Target, the Mini-circle protein from Actinomycetes: MTSEQERAALLLALGSARRHVLDQAAGMDEAQLRAVVAPSGWSTLGLLRHLTLSDERYWFEVVVAGGPLDFWPEGPNGDWVVADDEDPDAVLTAYRHAIATSDRILAGVDLDAPPRRPEPGWADSGAFPTVRSVVLHVIVETSTHAGQLDLVREVLDGHQHLVL

Starting nanobody (VHH), numbered sequentially along the chain: QVQLVESGGGVVQAGGSLRLSCAASGSIGWIDTMAWYRQAPGNVRRLVAAIRSPPTTTNYEDSVRGRFTISRDNAENTVSLQMNSLKPEDTAIYYCNVQWKDEFGLGRGESWGQGTQVTVSS

Backbone model:
Amino acid sequence: MTSEQERAALLLALGSARRHVLDQAAGMDEAQLRAVVAPSGWSTLGLLRHLTLSDERYWFEVVVAGGPLDFWPEGPNGDWVVADDEDPDAVLTAYRHAIATSDRILAGVDLDAPPRRPEPGWADSGAFPTVRSVVLHVIVETSTHAGQLDLVREVLDGHQHLVL
Amino acid sequence: QVQLVESGGGVVQAGGSLRLSCAASGSIGWIDTMAWYRQAPGNVRRLVAAIRSPPTTTNYEDSVRGRFTISRDNAENTVSLQMNSLKPEDTAIYYCNVQWKDEFGLGRGESWGQGTQVTVSS
């Protein structure tokens, strides 16, 4: 596989995972988006915020591109919290915007380069030595959460994204 | 598996200070969150402070904010809780908690310390 073919495959996988999440969320009304079905206590809106802040913005805007970390919410698991008065469309728009920003960053990046802004908490253990490894991590995170949404949708309205 | 070794508990007069320490060991990718919880007699275990990475952030229970400071030594996988201006209501068993992930960030685990008693006398 050439370097160009690898980049295309990684960006395709990332895009596919994001589209999977967005397709599942688009099929939900506001009550479904806010519903909590698992004992762990998260909603689809909270998961979308988590993907926005913890996966797209942190890993690509901060870690890969070296931008400032000035958006992290207070509280334990604050990146999963969406207030009752926040507009669900604003949460979805923020995710789409973060995706667009990430795509611009990744278009100009060397996959073999180290991240511009590693953190000692994970870098000292040797995690994420390259931009490629960060992209792989976000693909895996987003795909895992997409699978969680498949189950949430099935519980809430019987929709089955995967037909077994 | 992550093993936790806690230290630093004891008896102290109101207004005094203590420093709790917890060292994590084992074969893991990285430790995502290190935290201290406490449990007073007859109560549920409650979060006192947490330090998280990635990204590196701290969270505190309101009653300890400004008095307690959580810190993390990533090279030693150690979390500390500096407790100043201690009050009798801080009396509890304090538990270290870590959440850790494998090298791909997907597999995860949680480990608890055995607890260390903190007693604040008036």
């Amino acid at each position: 596989m050439t370097s160009e073919q690898e980049r295309a495959a990684l960006l395709l996988a990332l895009g596919s995972a994001r589209r999977h999440v967005l397709d599942q969320a688009a099929g939900m009304d506001e009550a479904q988006l806010r519903a909590v079905v698992a004992p762990s206590g998260w909603s689809t809106l909270g998961l979308l915020r988590h993907l926005t802040l913890s996966d797209e913005r942190y890993w690509f805007e901060v870690v890969v591109a070296g931008g400032p970390l000035d958006f992290w919410p207070e509280g334990p698991n604050g990146d999963w919290v969406v207030a009752d008065d926040e507009d669900p469309d604003a949460v979805l728009t923020a995710y789409r915007h973060a995706i667009a920003t990430s795509d611009r960053i990744l278009a100009g990046v060397d996959l073999d380069a180290p991240p511009r802004r590693p953190e000692p908490g994970w870098a000292d253990s040797g995690a994420f030595p390259t931009v490629r490894s960060v992209v792989l991590h976000v693909i895996v995170e987003t795909s895992t959460h997409a699978g969680q949404l498949d189950l949430v949708r099935e519980v809430l309205d019987g929709h089955q994204h995967l037909v077994l | 598996q992550v093993q936790l070794v806690e230290s630093g508990g004891g008896v102290v007069q109101a207004g005094g200070s203590l420093r709790l320490s917890c060292a994590a060991s084992g074969s893991i990718g990285w430790i995502d969150t290190m935290a201290w919880y406490r449990q007073a007699p007859g109560n549920v275990r409650r979060l006192v402070a947490a330090i998280r990475s990635p990204p590196t952030t701290t969270n505190y229970e309101d009653s300890v904010r400004g008095r307690f400071t959580i810190s993390r030594d990533n090279a030693e996988n150690t979390v500390s809780l500096q407790m100043n201006s201690l009050k009798p209501e801080d009396t509890a068993i304090y538990y270290c908690n870590v959440q850790w992930k494998d090298e791909f960030g997907l597999g995860r685990g949680e480990s608890w310390g055995q607890g260390t008693q903190v007693t604040v006398s008036s």

All structures and binding outcomes described here are computed predictions, and none has been measured.

## Mutant 1

P54A, in CDR2 of the binder, is predicted to strongly favor binding. The starting design has no reliable placement on the target, whereas the mutant settles with Ala54 against the target's Tyr58 and Trp59. Alanine probably suits this aromatic patch by offering a small nonpolar group without proline's backbone constraint. The mutant becomes the reference, the best design so far, on which subsequent edits are made.

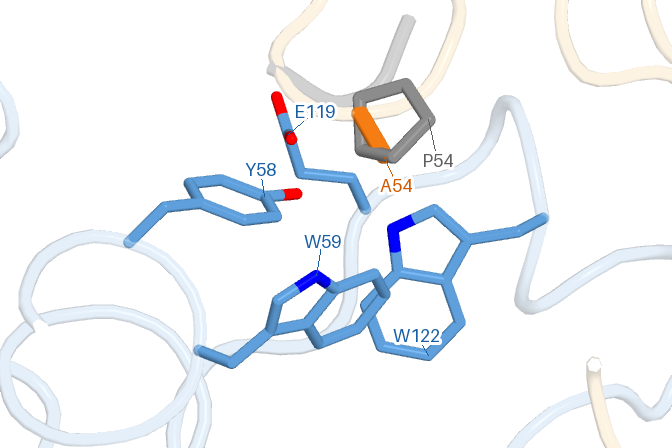
P54A near target Tyr58, Trp59, Glu119 and Trp122, with the old side chain gray, the new one orange and target residues blue. These views use one predicted model apiece and draw its polar contacts as dashes; only those that persist from model to model count as bonds in the text.

## Mutant 2

For W30F+N59H, predicted binding is about level with the reference, which is retained. In CDR1, Phe30 meets the same target residues as Trp30, namely Trp122, Ala127 and Phe128, suggesting that either aromatic ring can serve. Binder His59 keeps the asparagine's contact with target Pro76 and adds Gly75, while the binder's Gly29 backbone gains a hydrogen bond to target Ser125. These additions bring no evident net benefit.

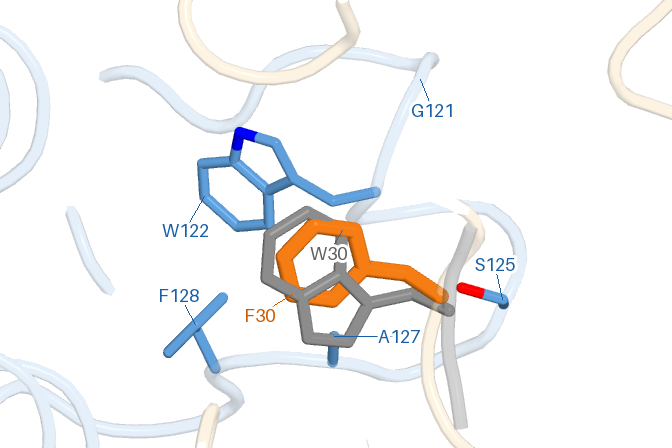
W30F beside target Trp122, Ser125, Ala127 and Phe128.

## Mutant 3

I28L leaves the binder's modelled hold on the target essentially as it was. Neither isomer makes lasting contact from this CDR1 position, although binder Asn74 now rests against target Asp124. The edit is not kept.

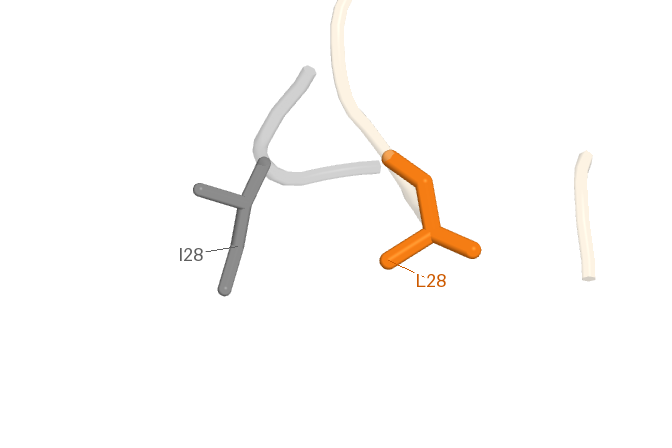
I28L, with no target residue near enough to be drawn.

## Mutant 4

The binder bearing S53K+R108K is expected to bind far less well than the reference, and is set aside. Binder Ser53 sits against target Gly121, Arg108 has no persistent contact, and the mutant can no longer be placed reliably. A long, charged lysine may not fit where serine approaches the target's backbone, but the edits are not tested separately.

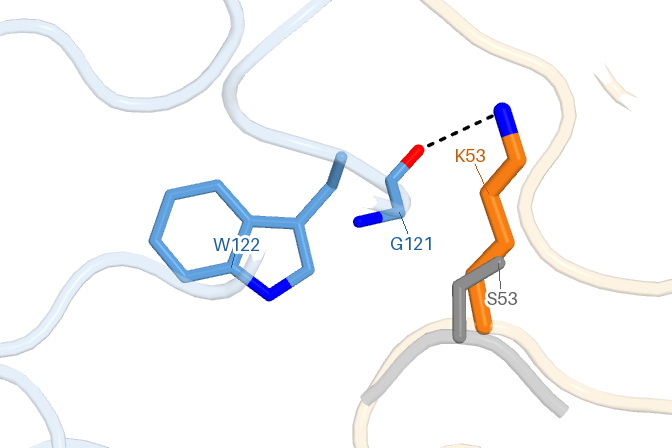
S53K beside target Gly121 and Trp122.

## Mutant 5

In the A54M mutant, predicted recognition of the target is poorer than in the reference. Met54 keeps contact with target Trp59 and reaches Trp122 and Phe128, but gives up Tyr58. Touching more aromatic surface apparently does not make up for alanine's compact fit, and Ala54 stays.

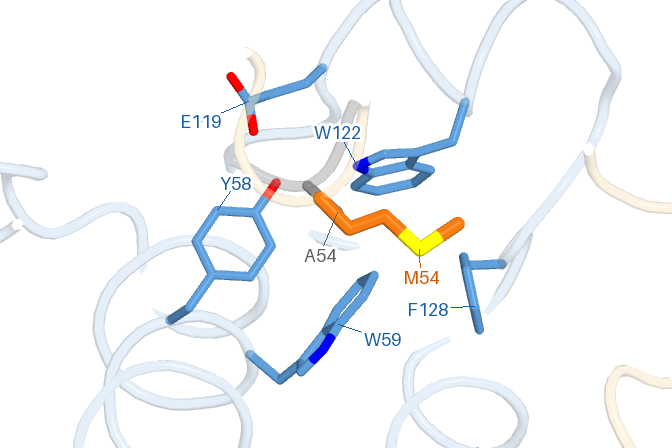
A54M among target Tyr58, Trp59, Trp122 and Phe128.

## Mutant 6

P55L+K101N is predicted to strongly disfavor binding, and neither edit is kept. In the reference, binder Pro55 nestles against target Tyr58, Leu69 and Trp72, and Lys101 in CDR3 forms a salt bridge with target Glu141. The mutant has no dependable binding mode. Losing either the proline ring or the positive charge could be responsible.

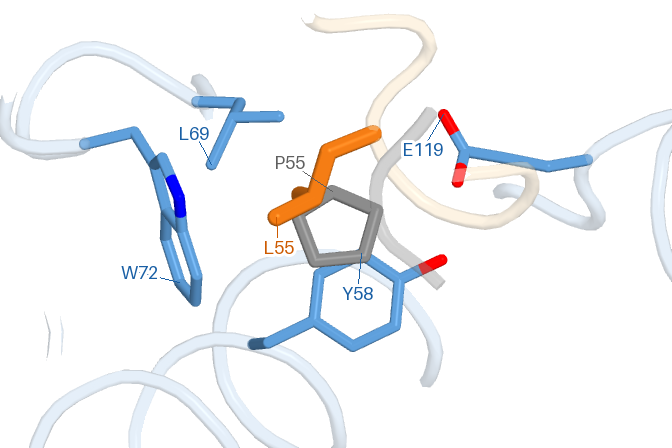
P55L beside target Tyr58, Leu69 and Trp72.

## Mutant 7

With P55I, computed binding is sharply down, so the reference stands. A well-defined complex is again lost, this time with binder Lys101 intact. Hydrophobicity alone is evidently insufficient beside target Tyr58, Leu69 and Trp72. Proline probably both fits these side chains and holds CDR2 in shape.

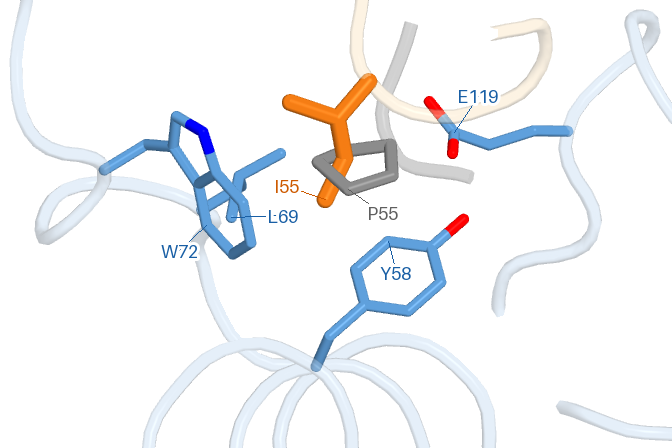
P55I beside target Tyr58, Leu69 and Trp72.

## Mutant 8

T58I+L106I leaves the predicted hold on the target tighter, and this mutant becomes the reference. Binder residue 58 makes no lasting contact as threonine or isoleucine, and Ile106 lies against target Val140 as Leu106 did. Both aliphatic isomers suit a valine partner, but the contacts neither explain the gain nor assign it to one edit.

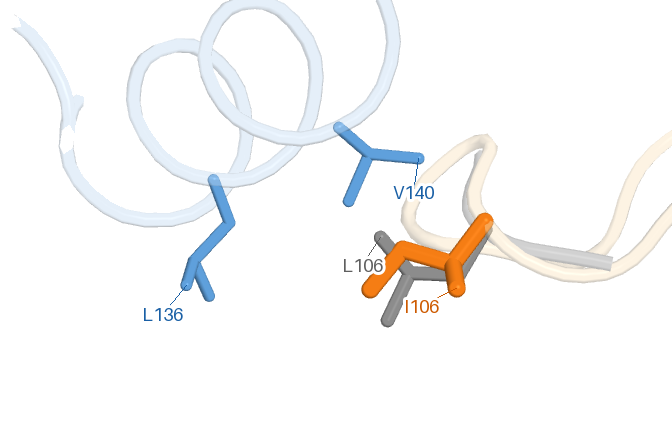
L106I beside target Leu136 and Val140.

## Mutant 9

The binder bearing S53Y+E103R is modelled to bind much worse than the reference, and is dropped. Tyr53 loses the serine's contact with target Gly121 and only grazes Glu119, while Arg103 preserves the main-chain hydrogen bond to target Phe128.

The binder shifts, so that its Thr56 loses its hydrogen bonds to target Glu119 and its Phe104 leaves target Ser133. New contacts from binder Gly29, Trp30 and Lys101 do not compensate. Tyrosine's bulk may displace CDR2, though the charge reversal at 103 could also contribute.

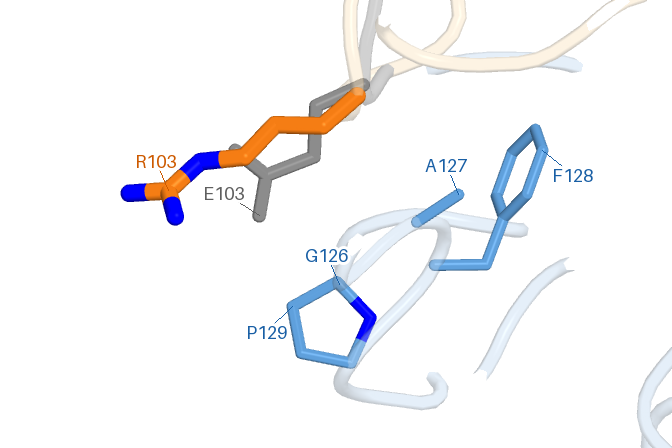
E103R beside target Gly126, Ala127, Phe128 and Pro129.

## Mutant 10

In the T33S+G107F mutant, predicted recognition improves on the reference, and both edits are carried forward. Neither position contacts the target steadily before or after. The binder's CDR3 even loses the backbone hydrogen bonds from Glu103 to target Phe128 and from Gly105 to target His137, along with a salt bridge from Arg108 to target Glu141. The contacts do not account for the gain, which might arise from altered loop conformation.

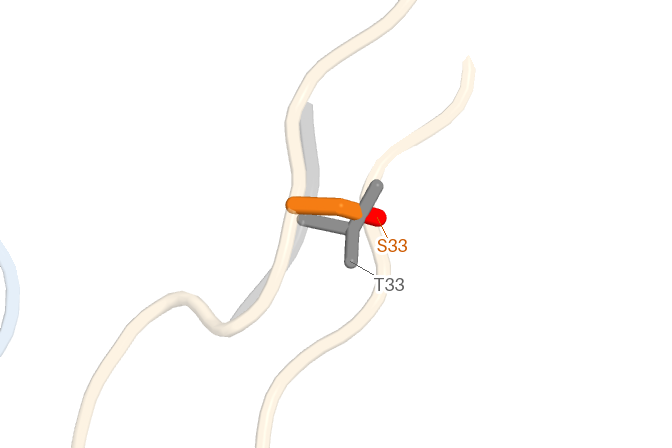
T33S, with no target residue within drawing range.

## Mutant 11

G29V, in CDR1, is predicted to disfavor binding heavily and is not kept. Binder Gly29 only brushes target Ser125, whereas Val29 forms a backbone hydrogen bond to it. Meanwhile, the backbone of binder Phe104 loses its hydrogen bond to target His137. The loop may need glycine's conformational freedom, which a β-branched residue restricts.

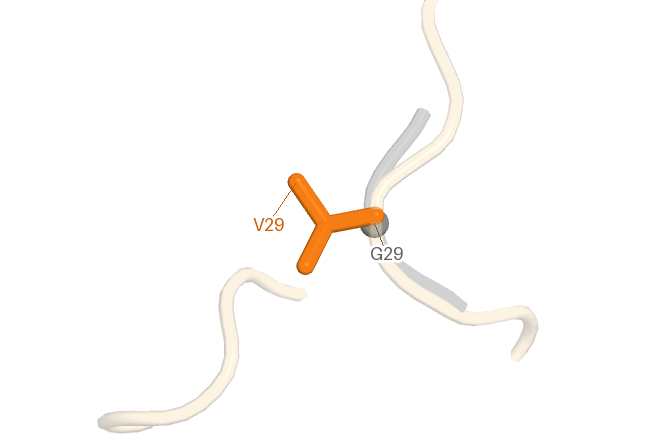
G29V, with no target residue close enough to appear.

## Mutant 12

For A54E, computed binding falls steeply, and the reference is unchanged. Glu54 retains target Trp59 but loses Tyr58. Binder Arg72 also loses its hydrogen bond to the backbone of target Gly121, and binder Phe104 leaves target Ser133 and Leu136. A larger, charged side chain probably suits this aromatic site poorly, especially with target Glu119 nearby.

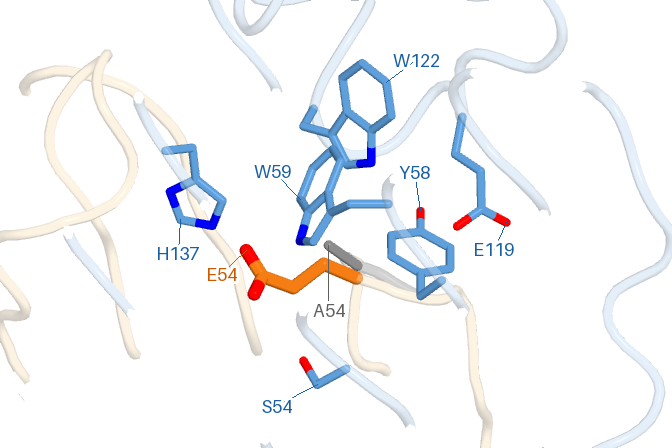
A54E among target Tyr58, Trp59, Glu119 and Trp122.

## Mutant 13

S53L+E103M leaves the modelled hold far looser, and the pair is discarded. Leu53 trades the serine's close fit against target Gly121 for glancing contacts with Tyr58, Glu119, Gly121 and Trp122. Met103, like the glutamate, only skims the target around Ala127 and Phe128. Binder Arg108 regains its salt bridge to target Glu141 without rescuing the mutant. Crowding at 53 would fit the lysine and tyrosine results too, although each includes a second edit.

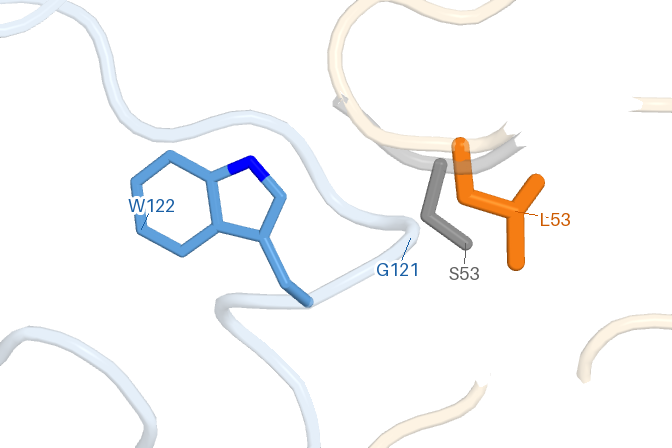
S53L beside target Gly121 and Trp122.

## Mutant 14

The binder bearing A54P, which restores the starting residue, is expected to bind far more weakly than the reference. Pro54 contacts target Tyr58 and Trp59, as alanine does, and adds Trp122. However, the binder shifts: its Trp30 leaves target Trp122, and its Ser53 and Arg72 lose their interactions with target Gly121. The rigid ring seems to misalign the surrounding contacts, and Ala54 is retained.

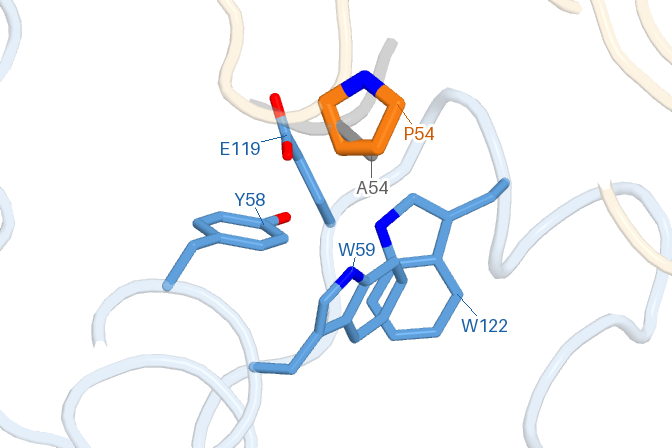
A54P among target Tyr58, Trp59, Glu119 and Trp122.

## Mutant 15

In the R52Y mutant, predicted recognition is much poorer than in the reference, so Arg52 stays. This CDR2 arginine only lightly touches target Asn77, and tyrosine makes no stable contact. Binder Phe104 loses its contact with target Ser133 and its backbone hydrogen bond to His137. Arginine may support the binder's loops or complement the target's nearby Asp79, but its direct contacts do not explain so large an effect.

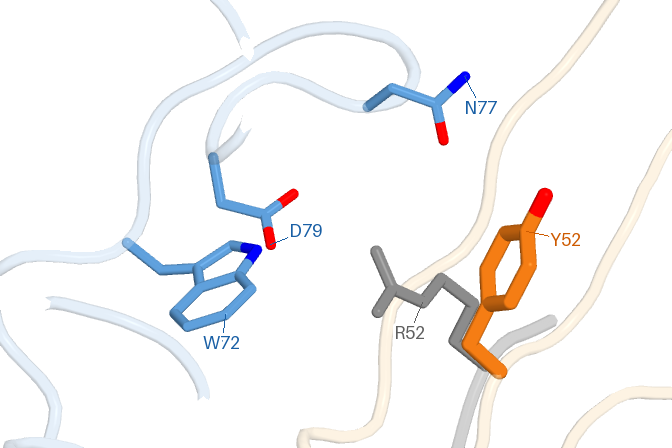
R52Y near target Trp72, Asn77 and Asp79.

## Mutant 16

A54V is predicted to strongly disfavor binding and is not adopted. Val54 still meets target Tyr58 and Trp59, but binder Thr57 loses target Trp72 and binder Asn59 loses target Gly75. The site seems to have little spare room. Flexible methionine may adapt somewhat, which would explain its milder penalty, whereas branched valine, rigid proline and charged glutamate all fare far worse than alanine.

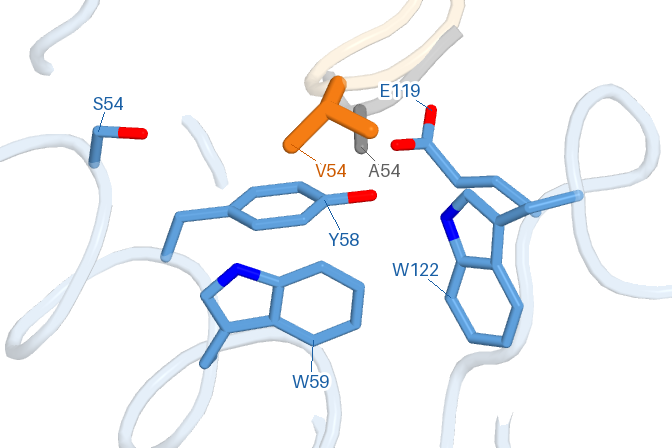
A54V beside target Tyr58, Trp59, Glu119 and Trp122.

## Mutant 17

With D32K, computed binding is up, and the mutant becomes the reference. Neither residue contacts the target steadily from this CDR1 position. Elsewhere, the binder's Ala54 backbone gains a hydrogen bond to target Glu119, and framework residues Arg72 and Asn74 settle against target Gly121 and Asp124, respectively, while binder Asn59 loses target Gly75. The effect appears indirect, perhaps because a positive charge better complements the acidic residues of this target surface.

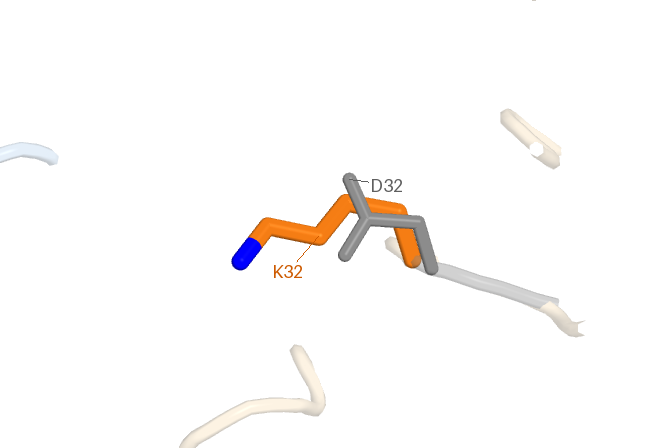
D32K, with no target residue near enough to be shown.

## Final design and requirements of the target

The best design overall carries D32K+T33S+P54A+T58I+L106I+G107F. It is predicted to bind far better than the starting nanobody, with a confidently modelled interface.

Final sequence: QVQLVESGGGVVQAGGSLRLSCAASGSIGWIKSMAWYRQAPGNVRRLVAAIRSAPTTINYEDSVRGRFTISRDNAENTVSLQMNSLKPEDTAIYYCNVQWKDEFGIFRGESWGQGTQVTVSS

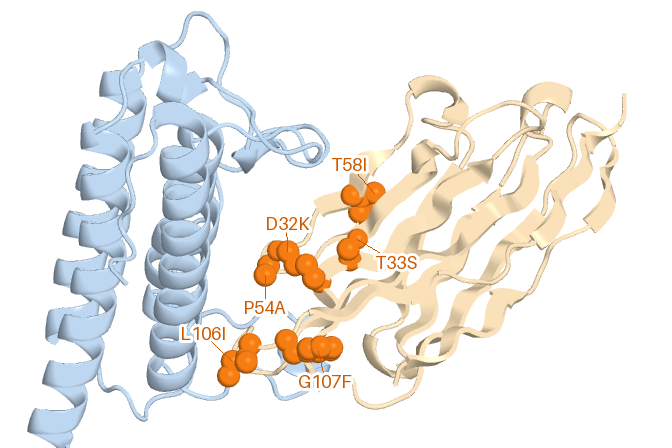
The final complex, with the target pale blue, the binder pale orange and side chains that differ from the start as orange spheres.

The predictions favor a compact CDR2 fitted to the target's aromatic residues. Binder position 54 is best as alanine against target Tyr58 and Trp59, and position 55 as proline against Tyr58, Leu69 and Trp72. Beside them, a small Ser53 approaches target Gly121, and Thr56 hydrogen-bonds to target Glu119.

Around this core, the models favor an aromatic ring at binder position 30 against target Trp122, Ala127 and Phe128. In CDR3, Phe104 covers target Ser133 and Leu136, and the positive Lys101 pairs with target Glu141. Binder Asn59, Arg72 and Asn74 add contacts with target Pro76, Gly121 and Asp124, respectively. Away from direct contact, lysine is preferred to aspartate at binder position 32, while T58I+L106I and T33S+G107F are supported only as pairs.

The predictions argue against anything larger than alanine at binder position 54, aliphatic replacements for Pro55, valine at 29, tyrosine at 52 and, less certainly, bulky residues at 53. Added contacts or hydrogen bonds do not by themselves improve predicted binding, particularly when the fit of CDR2 or Phe104 is disturbed.